# Nanobody design against an NlpC/P60 family protein

The target is an NlpC/P60 family protein from the Terrabacteria group, and the sequence used may be just one domain of it.

Target sequence: MNVQETTNSQVSFSSKGAAIYQAALSQVGAIQDCTMLVTNALKSVGINYHDWPAGYMSLGTIVSASEAQPGDLIYYANGGMGLAHIAVYAGNGKAIHGGWLGNQTVVNSADIGSGAVYIRVK

Starting nanobody: QVQLQESGGGLVQAGGSLRLSCAVSGISISNYDMYWYRQAPGKQRELVAIILDDGITIYADSAKGRFTISRDNTKNTVYLQMDNLKPEDTAVYYCNALNSYGSYWGQGTQVTVSS

Here is the predicted structure of the unmutated complex.
């Protein structure tokens, strides 16, 4: 059961995660806040959702940072200025962030702020 | 005092190649992620390529397989090798240096690809 479930889940995660990642990457350079970045990326997989950063945790399951894959979401309880934040993991310790320095969409460290939770979108 | 100066643009026929350079002064690029963007008239600025401070590269779909970003930290310069150019690559190309504390932009270099 583990092998079949893992195989099916990995294929599903890879497809959905890859689409979310590519949609987020295509937005790099856009002026938008962090939630708009993620909302627009989720449209690529048929999810129409917009909320405060903590709400995005309801869209999937928690995965460890070591198991995180490009396209997983990262919720931060504190994004570095005492405010919650949401980003898209880009792999290799990097993430795609909206709301960066004057609302820019950028690639930067995934290891910012505190309280990071990685979410595999279902 | 920070300056990013793009060069290497110009007119080229479709299928040709150009190499863009971004010479940087006032900061060390070793501490920055370096970006190339482009903007055609009347369109939004769009990402072309990124080279991170650790050397990892990321490409927009439009650039994959044709463009190569590289950095030479000892010359404080970032490059964009553009091969198999198409008319839709016509744009002003901008260099950008970004880290956690700041963002710096060049003034751009024009690339025009004729059919």
């Amino acid at each position: 059961m583990n092998v079949q479930e893992t195989t099916n889940s990995q294929v599903s995660f890879s497809s959905k995660g890859a689409a979310i990642y590519q949609a987020a990457l295509s937005q790099v350079g856009a002026i938008q806040d962090c939630t708009m970045l993620v909302t627009n990326a989720l449209k690529s997989v048929g999810i129409n959702y917009h909320d405060w950063p903590a709400g995005y945790m309801s869209l999937g399951t928690i995965v460890s940072a070591s198991e995180a894959q490009p396209g997983d979401l990262i919720y931060y309880a504190n994004g570095g200025m005492g405010l919650a934040h949401i980003a898209v993991y880009a792999g290799n310790g990097k993430a795609i962030h909206g709301g960066w320095l004057g609302n820019q969409t950028v690639v930067n460290s995934a290891d910012i702020g505190s309280g990071a939770v990685y979410i595999r979108v279902k | 005092q920070v300056q990013l100066q793009e060069s290497g643009g110009g007119l080229v026929q479709a299928g040709g190649s150009l190499r863009l350079s971004c010479a940087v002064s006032g900061i060390s690029i070793s501490n920055y992620d370096m970006y190339w963007y482009r903007q055609a008239p009347g369109k939004q600025r769009e990402l072309v390529a990124i080279i991170l401070d650790d050397g990892i590269t990321i490409y927009a779909d439009s650039a994959k397989g044709r463009f190569t970003i590289s950095r030479d930290n000892t010359k404080n310069t970032v490059y964009l090798q553009m091969d198999n150019l198409k008319p839709e690559d016509t744009a002003v190309y901008y260099c950008n240096a970004l880290n956690s504390y700041g963002s710096y932009w060049g003034q751009g270099t024009q690339v025009t690809v004729s059919s």

The site takes in the target's helical residues Y21, Q22 and L25, its strand residues A90, K94, W100 and Q104 through N108, and its loop residues V28, G29, N92 and L101. Numbering runs sequentially along each chain and follows no antibody scheme.

All complexes here are computer models, and every binding outcome is predicted from them rather than measured. Each trial edits the binder and is compared with the reference, the best design up to that point. The first reference is the starting nanobody, which has no reliable placement on the target.

## 1. Y35->S and I58->T

Binder Y35 in CDR1 and I58 in CDR2 become small hydroxyl residues. Neither has known contacts in the unplaced reference.

Predicted effect on affinity: detrimental. The variant also lacks a reliable placement, so any cost of the lost hydrophobic surface is conjecture. The reference stays.

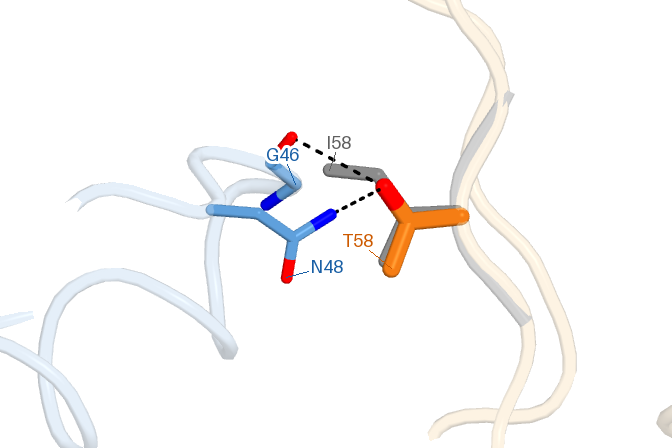
I58->T near target G46 and N48, with the old binder laid onto the new pose; close-ups show old side chains in gray, new ones in orange and target residues in blue. Throughout, dashed lines are the polar contacts of just the one model drawn; the discussion ignores those that don't recur across predictions.

## 2. L52->K and N99->D

A positive charge enters CDR2 and a negative one enters CDR3, at positions with no established partners.

Swapping in this pair is expected to leave the nanobody a weaker binder. Its position remains uncertain, so no contact explains the loss. Neither edit is kept.

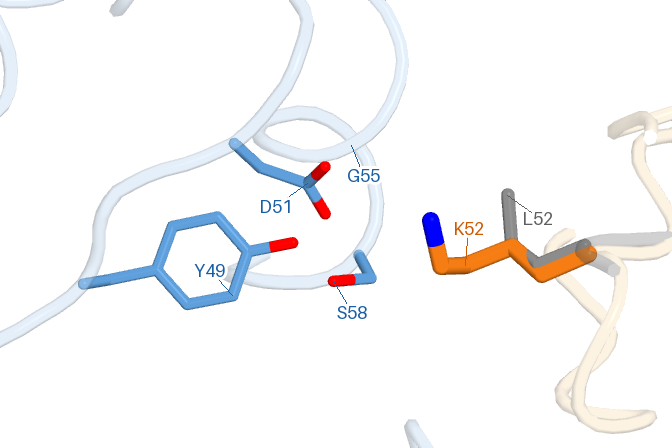
L52->K near target Y49, D51, G55 and S58, with the old binder laid onto the new pose.

## 3. D54->Y and S103->F

Aromatic rings replace an acid in CDR2 and a serine in CDR3, neither with assignable contacts.

This variant is predicted to be less able to bind the target. The added rings yield no convincing interface, and both are discarded.

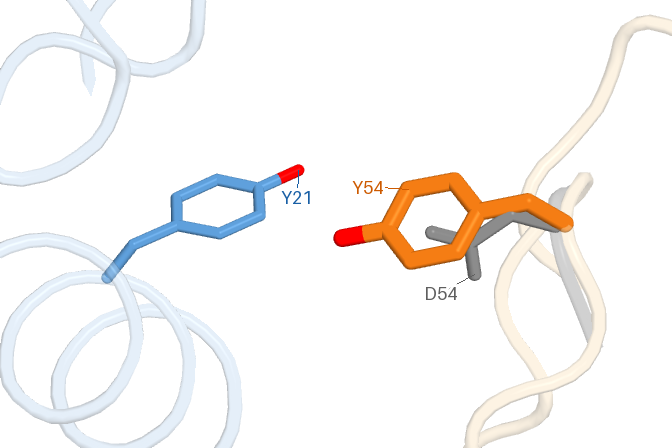
D54->Y near target Y21, with the old binder laid onto the new pose.

## 4. Y35->F and G102->I

Binder Y35 loses its hydroxyl, and the flexible G102 in CDR3 gains a branched side chain. What the old residues touch is unknown.

The variant is a drop, modelled as binding the target worse. With the complex still unsettled, the two effects cannot be separated.

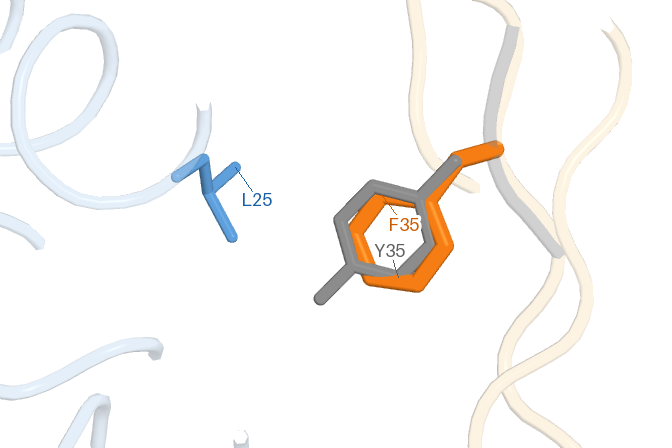
Y35->F near target L25, with the old binder laid onto the new pose.

## 5. S100->M and S103->D

Two CDR3 serines without known partners become a long nonpolar residue and an acid.

The computed effect on binding is negative. No dependable pose emerges to suggest why, and the serines stay.

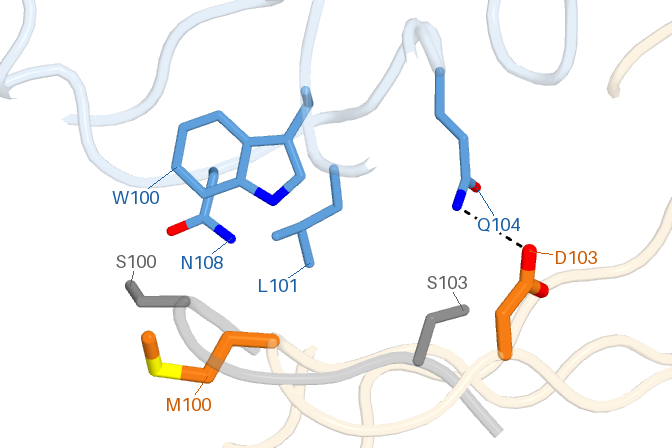
S100->M and S103->D with target W100, L101, Q104 and N108.

## 6. N99->G and S100->E

CDR3 loses the side chain at 99 and gains an acid at 100. The reference gives no trustworthy contacts for either position.

This pair is predicted to weaken affinity for the target. A looser, more negative loop still finds no clear seat, and the edits are set aside.

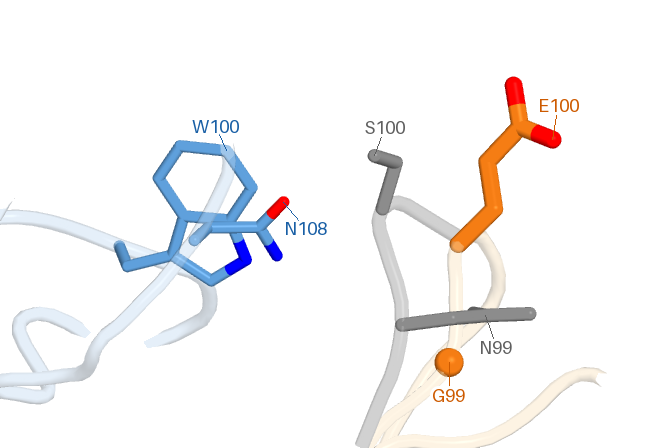
N99->G and S100->E with target W100 and N108.

## 7. N99->K and S103->H

Lysine and histidine replace two smaller polar CDR3 residues whose partners are undetermined.

Expected effect on affinity: detrimental. The model is again too uncertain to supply a reason, and the reference is unchanged.

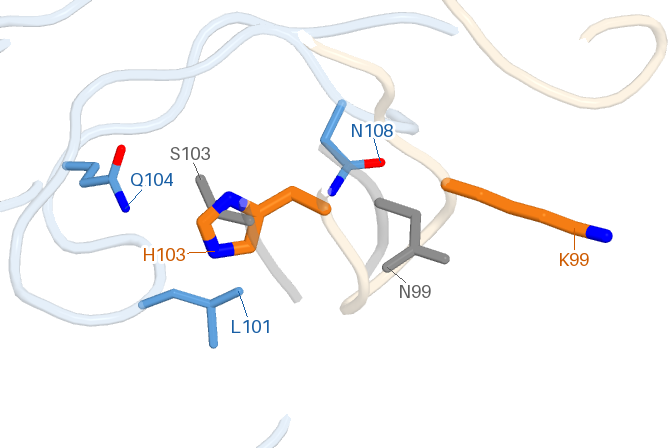
N99->K and S103->H with target L101, Q104 and N108.

## 8. N99->I and Y101->V

Branched aliphatic side chains replace an amide and a ring in CDR3, neither with defined contacts.

Swapping these in is predicted to give a weaker binder. It has no credible placement either, so the result says little about either position. Both edits are dropped.

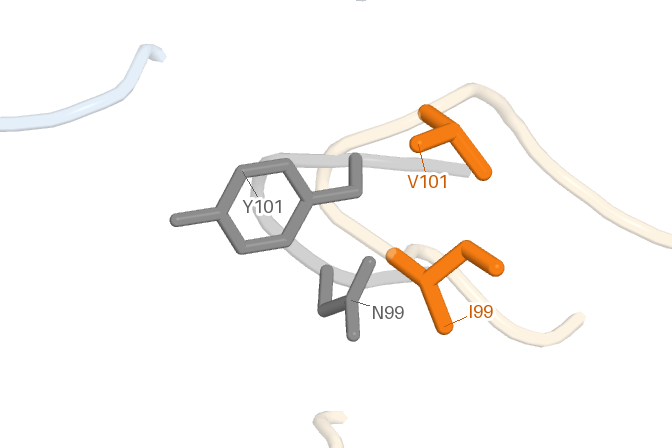
N99->I and Y101->V, with the old binder laid onto the new pose and no target residue close enough to draw.

## 9. D33->H and G102->F

Histidine replaces an acid in CDR1, and phenylalanine replaces the CDR3 glycine. Neither old residue has known contacts.

The variant is predicted to be better able to bind the target, and it now takes a definite pose. Binder H33 hydrogen-bonds to target N108 and rests against it, while binder F102 only grazes target L101. Histidine offers both a polar group and a flat face to the asparagine, which makes it the likelier contributor, although the edits are not tested apart. Both enter the reference.

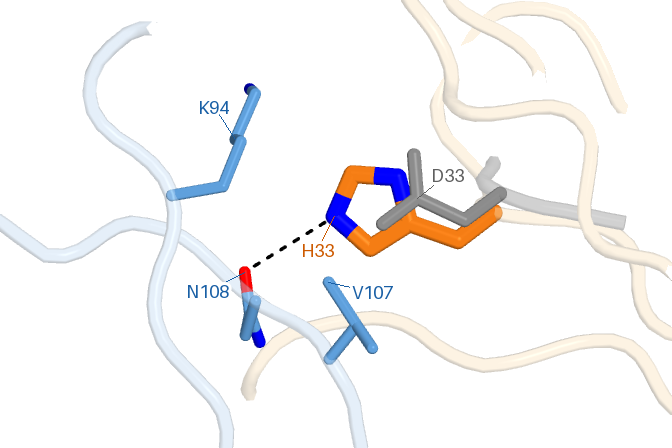
D33->H with target K94, V107 and N108.

## 10. I58->T and N99->D

Binder I58 lies against target L25, and binder N99 has a backbone hydrogen bond with target W100. The edits put a smaller, polar residue at 58 and an acid at 99.

This one is a drop, computed to bind much worse, and the pose is no longer reliable. Threonine plausibly covers the target's leucine less well than isoleucine does, though the acid may share the blame.

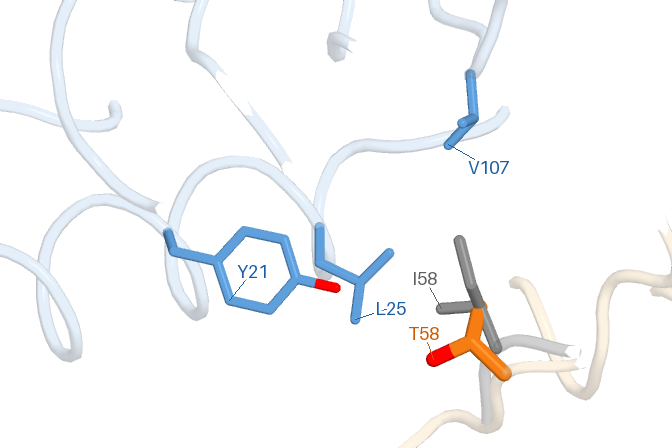
I58->T with target Y21, L25 and V107, the variant laid onto the earlier design's pose.

## 11. L98->A and S103->D

In CDR3, L98 packs against target V106 and S103 hydrogen-bonds to target Q104. One shrinks to alanine and the other takes on a charge.

The predicted effect on binding is strongly negative, and the placement becomes uncertain. Alanine probably leaves a gap over the valine, and aspartate may fit poorly where the small hydroxyl sits. Either could account for the loss. The reference stands.

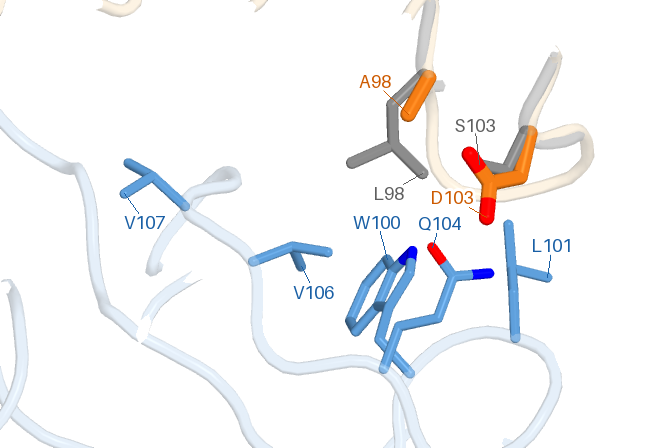
S103->D and L98->A with target W100, L101, Q104, V106 and V107, the variant laid onto the earlier design's pose.

## 12. N99->D and S100->I

Binder N99, with its backbone hydrogen bond to target W100, becomes an acid. Binder S100, which brushes target W100, L101 and N108, becomes isoleucine.

These edits are expected to weaken affinity, and the binder loses its defined pose. A branched, nonpolar side chain may sit badly beside the target's N108 amide, but its effect is not isolated. Neither edit is kept.

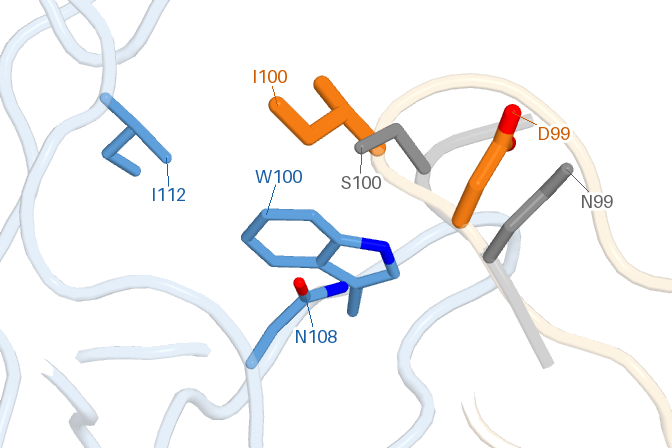
S100->I and N99->D with target W100, N108 and I112.

## 13. L52->F and I56->D

In CDR2, L52 leans on target K94 and I56 on target N92. They become an aromatic residue and an acid.

Predicted effect on affinity: strongly beneficial. Binder F52 keeps the K94 contact and also reaches target V107, while binder D56 forms a salt bridge with K94. The pair appears to match both parts of the lysine, with a ring for its hydrocarbon stem and a carboxylate for its charged tip. Both edits are carried forward.

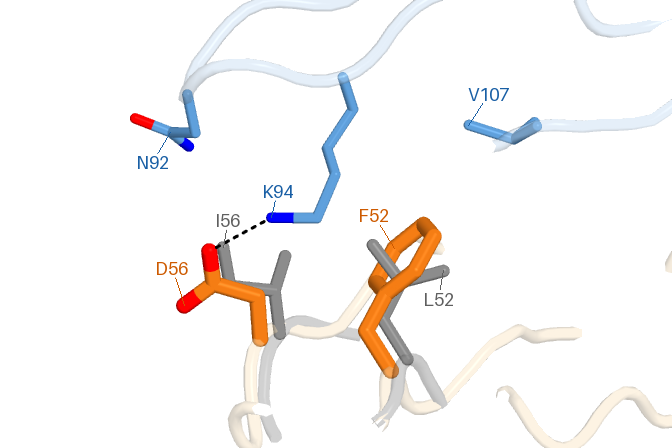
L52->F and I56->D with target N92, K94 and V107.

## 14. Y59->W and F102->L

Binder Y59 in CDR2 just reaches target L25, and binder F102 just reaches target L101. The first grows and the second loses its ring.

Swapping in the pair leaves the nanobody a weaker binder in the prediction. Both new residues make the same glancing contacts as the old ones, so the contacts do not explain the decline. The reference stays.

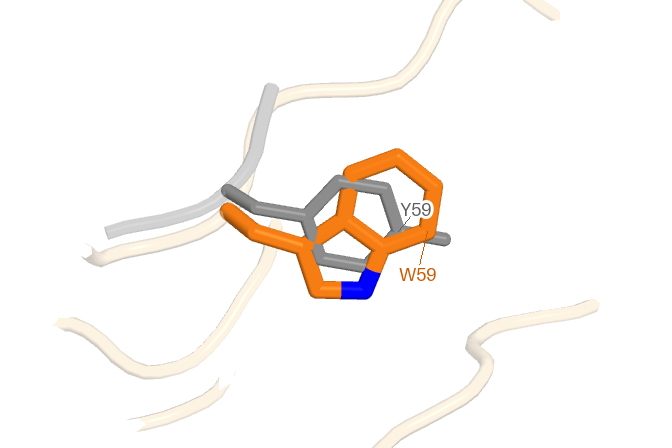
Y59->W, with no target residue close enough to draw.

## 15. F52->L and F102->G

Both positions return to their starting residues. Binder F52 packs against target K94 and V107, while binder F102 skims target L101.

The variant is expected to be far less able to bind the target. Binder L52 keeps K94 but misses V107, and the unedited D56 loses its salt bridge to K94. Binder G102 still skims L101. The visible damage centres on CDR2, suggesting that the ring at 52 helps hold the charge pair together, though the glycine may also matter. Both phenylalanines stay.

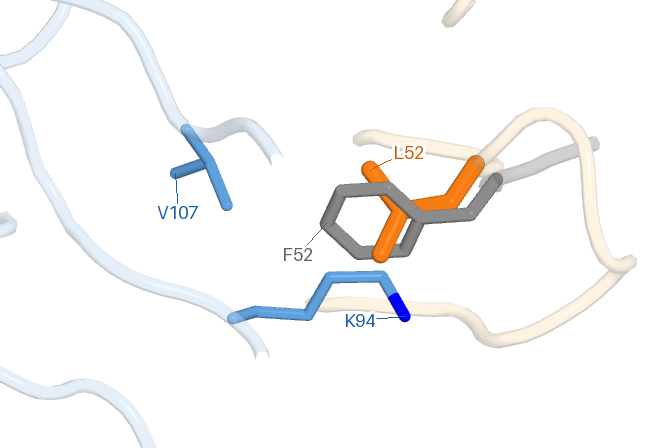
F52->L with target K94 and V107.

## 16. N99->D, S100->N and Y101->F

Three consecutive CDR3 residues change. In the current reference all touch the target only lightly: N99 at W100 and N108, S100 at W100, L101 and N108, and Y101 at L101.

The variant is a keeper, predicted to bind the target better. Binder N100 packs against target W100 and hydrogen-bonds to target N108, while binder D99 and F101 remain marginal contacts. Asparagine's longer reach and flat, polar amide may explain the gain, but no variant isolates it. Since N99->D also appears in three losing pairs, its own value is unclear. All three edits join the reference.

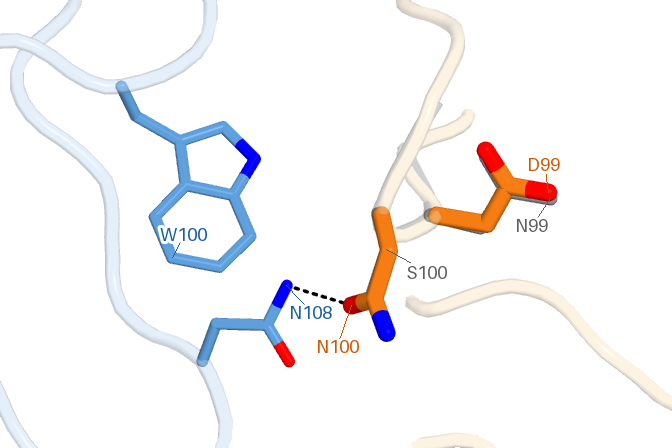
S100->N and N99->D with target W100 and N108.

## 17. Y35->K, Y59->F and D99->P

Binder Y35 hydrogen-bonds to the backbone of target V107. Binder Y59 grazes target L25, and binder D99 grazes target W100 and N108.

The modelled effect of these edits on binding is sharply negative, with no reliable pose left. A flexible, charged lysine is probably a poor substitute for a rigid ring that holds its hydroxyl against the target strand. Proline may also distort CDR3. None of the three is kept.

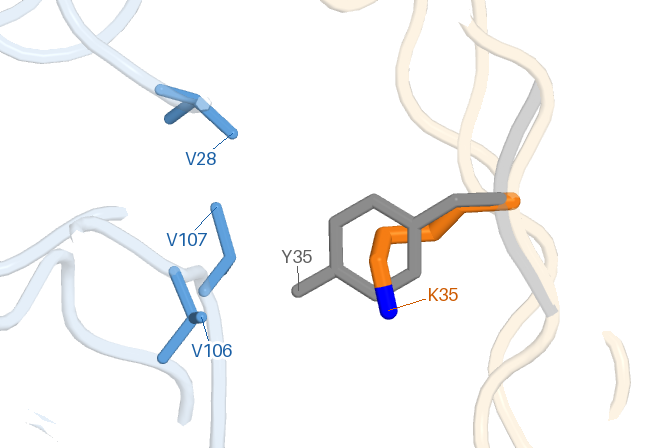
Y35->K with target V28, V106 and V107, the variant laid onto the earlier design's pose.

## 18. F52->I and L98->F

Binder F52, against target K94 and V107, becomes aliphatic. Binder L98, against target V106, becomes aromatic.

The pair is predicted to weaken affinity greatly, and the binder can no longer be placed with confidence. Both positions stay hydrophobic, so shape is the likely problem: isoleucine may not span what the ring covers, and phenylalanine may crowd the valine. The reference holds.

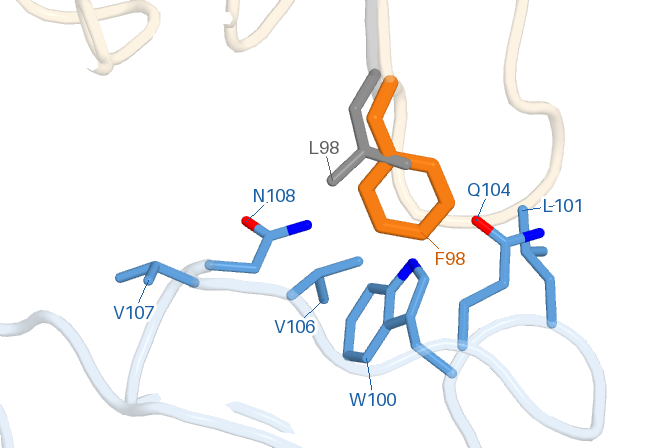
L98->F with target W100, L101, Q104, V106, V107 and N108, the variant laid onto the earlier design's pose.

## 19. F52->L and N100->F

Leucine replaces the binder ring that contacts target K94 and V107. Phenylalanine replaces binder N100, which rests on target W100 and hydrogen-bonds to target N108.

Computed effect on affinity: strongly detrimental. Binder F100 packs against target W100 and I112 but has no hydrogen bond to N108. Binder H33 gains packing on target N108, and binder I58 on target V107. However, L52 misses V107 and the salt bridge from binder D56 to target K94 disappears, as in trial 15. The extra packing apparently cannot make up for these losses, and both edits are dropped.

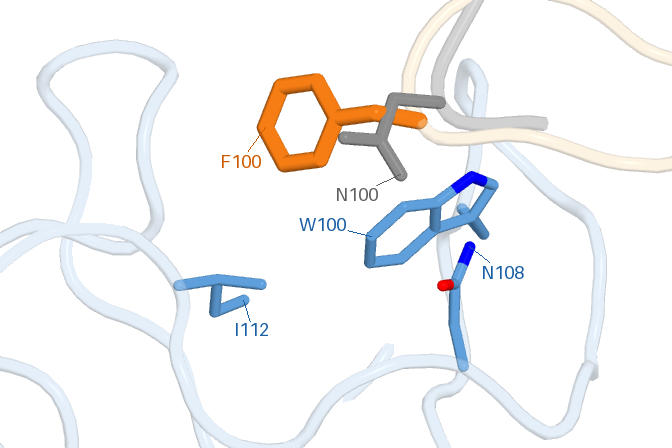
N100->F with target W100, N108 and I112.

## The best design

The reference from trial 16 is the best overall. It carries D33->H, L52->F, I56->D, N99->D, S100->N, Y101->F and G102->F. It has a confidently modelled interface and is predicted to bind far better than the starting nanobody.

Final sequence: QVQLQESGGGLVQAGGSLRLSCAVSGISISNYHMYWYRQAPGKQRELVAIIFDDGDTIYADSAKGRFTISRDNTKNTVYLQMDNLKPEDTAVYYCNALDNFFSYWGQGTQVTVSS

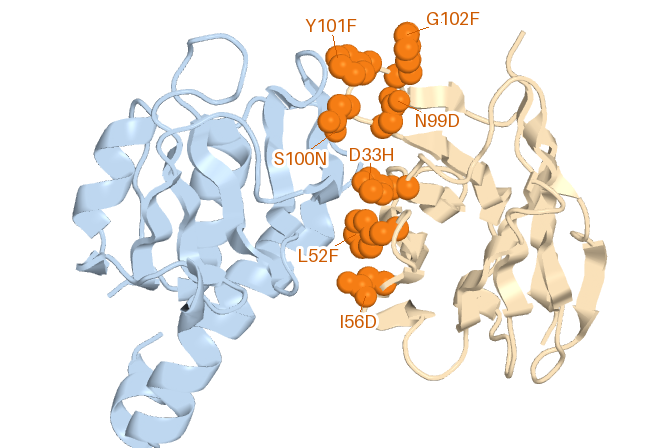
The whole final complex, with the target in pale blue, the binder in pale orange and side chains that differ from the start as orange spheres.

## What this target wants from a binder

Around target K94, the predictions favor an aromatic ring flanked by acids. Binder F52 covers K94 and V107, while binder D54 and D56 both form salt bridges with the lysine.

Along the target's Q104 to N108 strand, they favor neutral hydrogen-bonding side chains. Binder H33 and N100 bond to N108, Y35 to the V107 backbone and S103 to Q104. Binder N100 also packs against target W100.

The nonpolar surface is met by well-fitted hydrophobic residues: binder L98 on V106, I50 on V107 and I58 on L25. The framework contributes too, with Y37 on target V28 and G29 and L47 on target L25 and V28, although positions 37, 47 and 50 are never varied.

Because the edits always come in groups, the cautions are inferences. The predictions argue against losing the ring at binder position 52, replacing Y35, shrinking I58, making L98 smaller or larger, and putting a hydrophobic residue at 100 or an acid at 103. They favor keeping the salt bridges and hydrogen bonds over trading them for more hydrophobic bulk.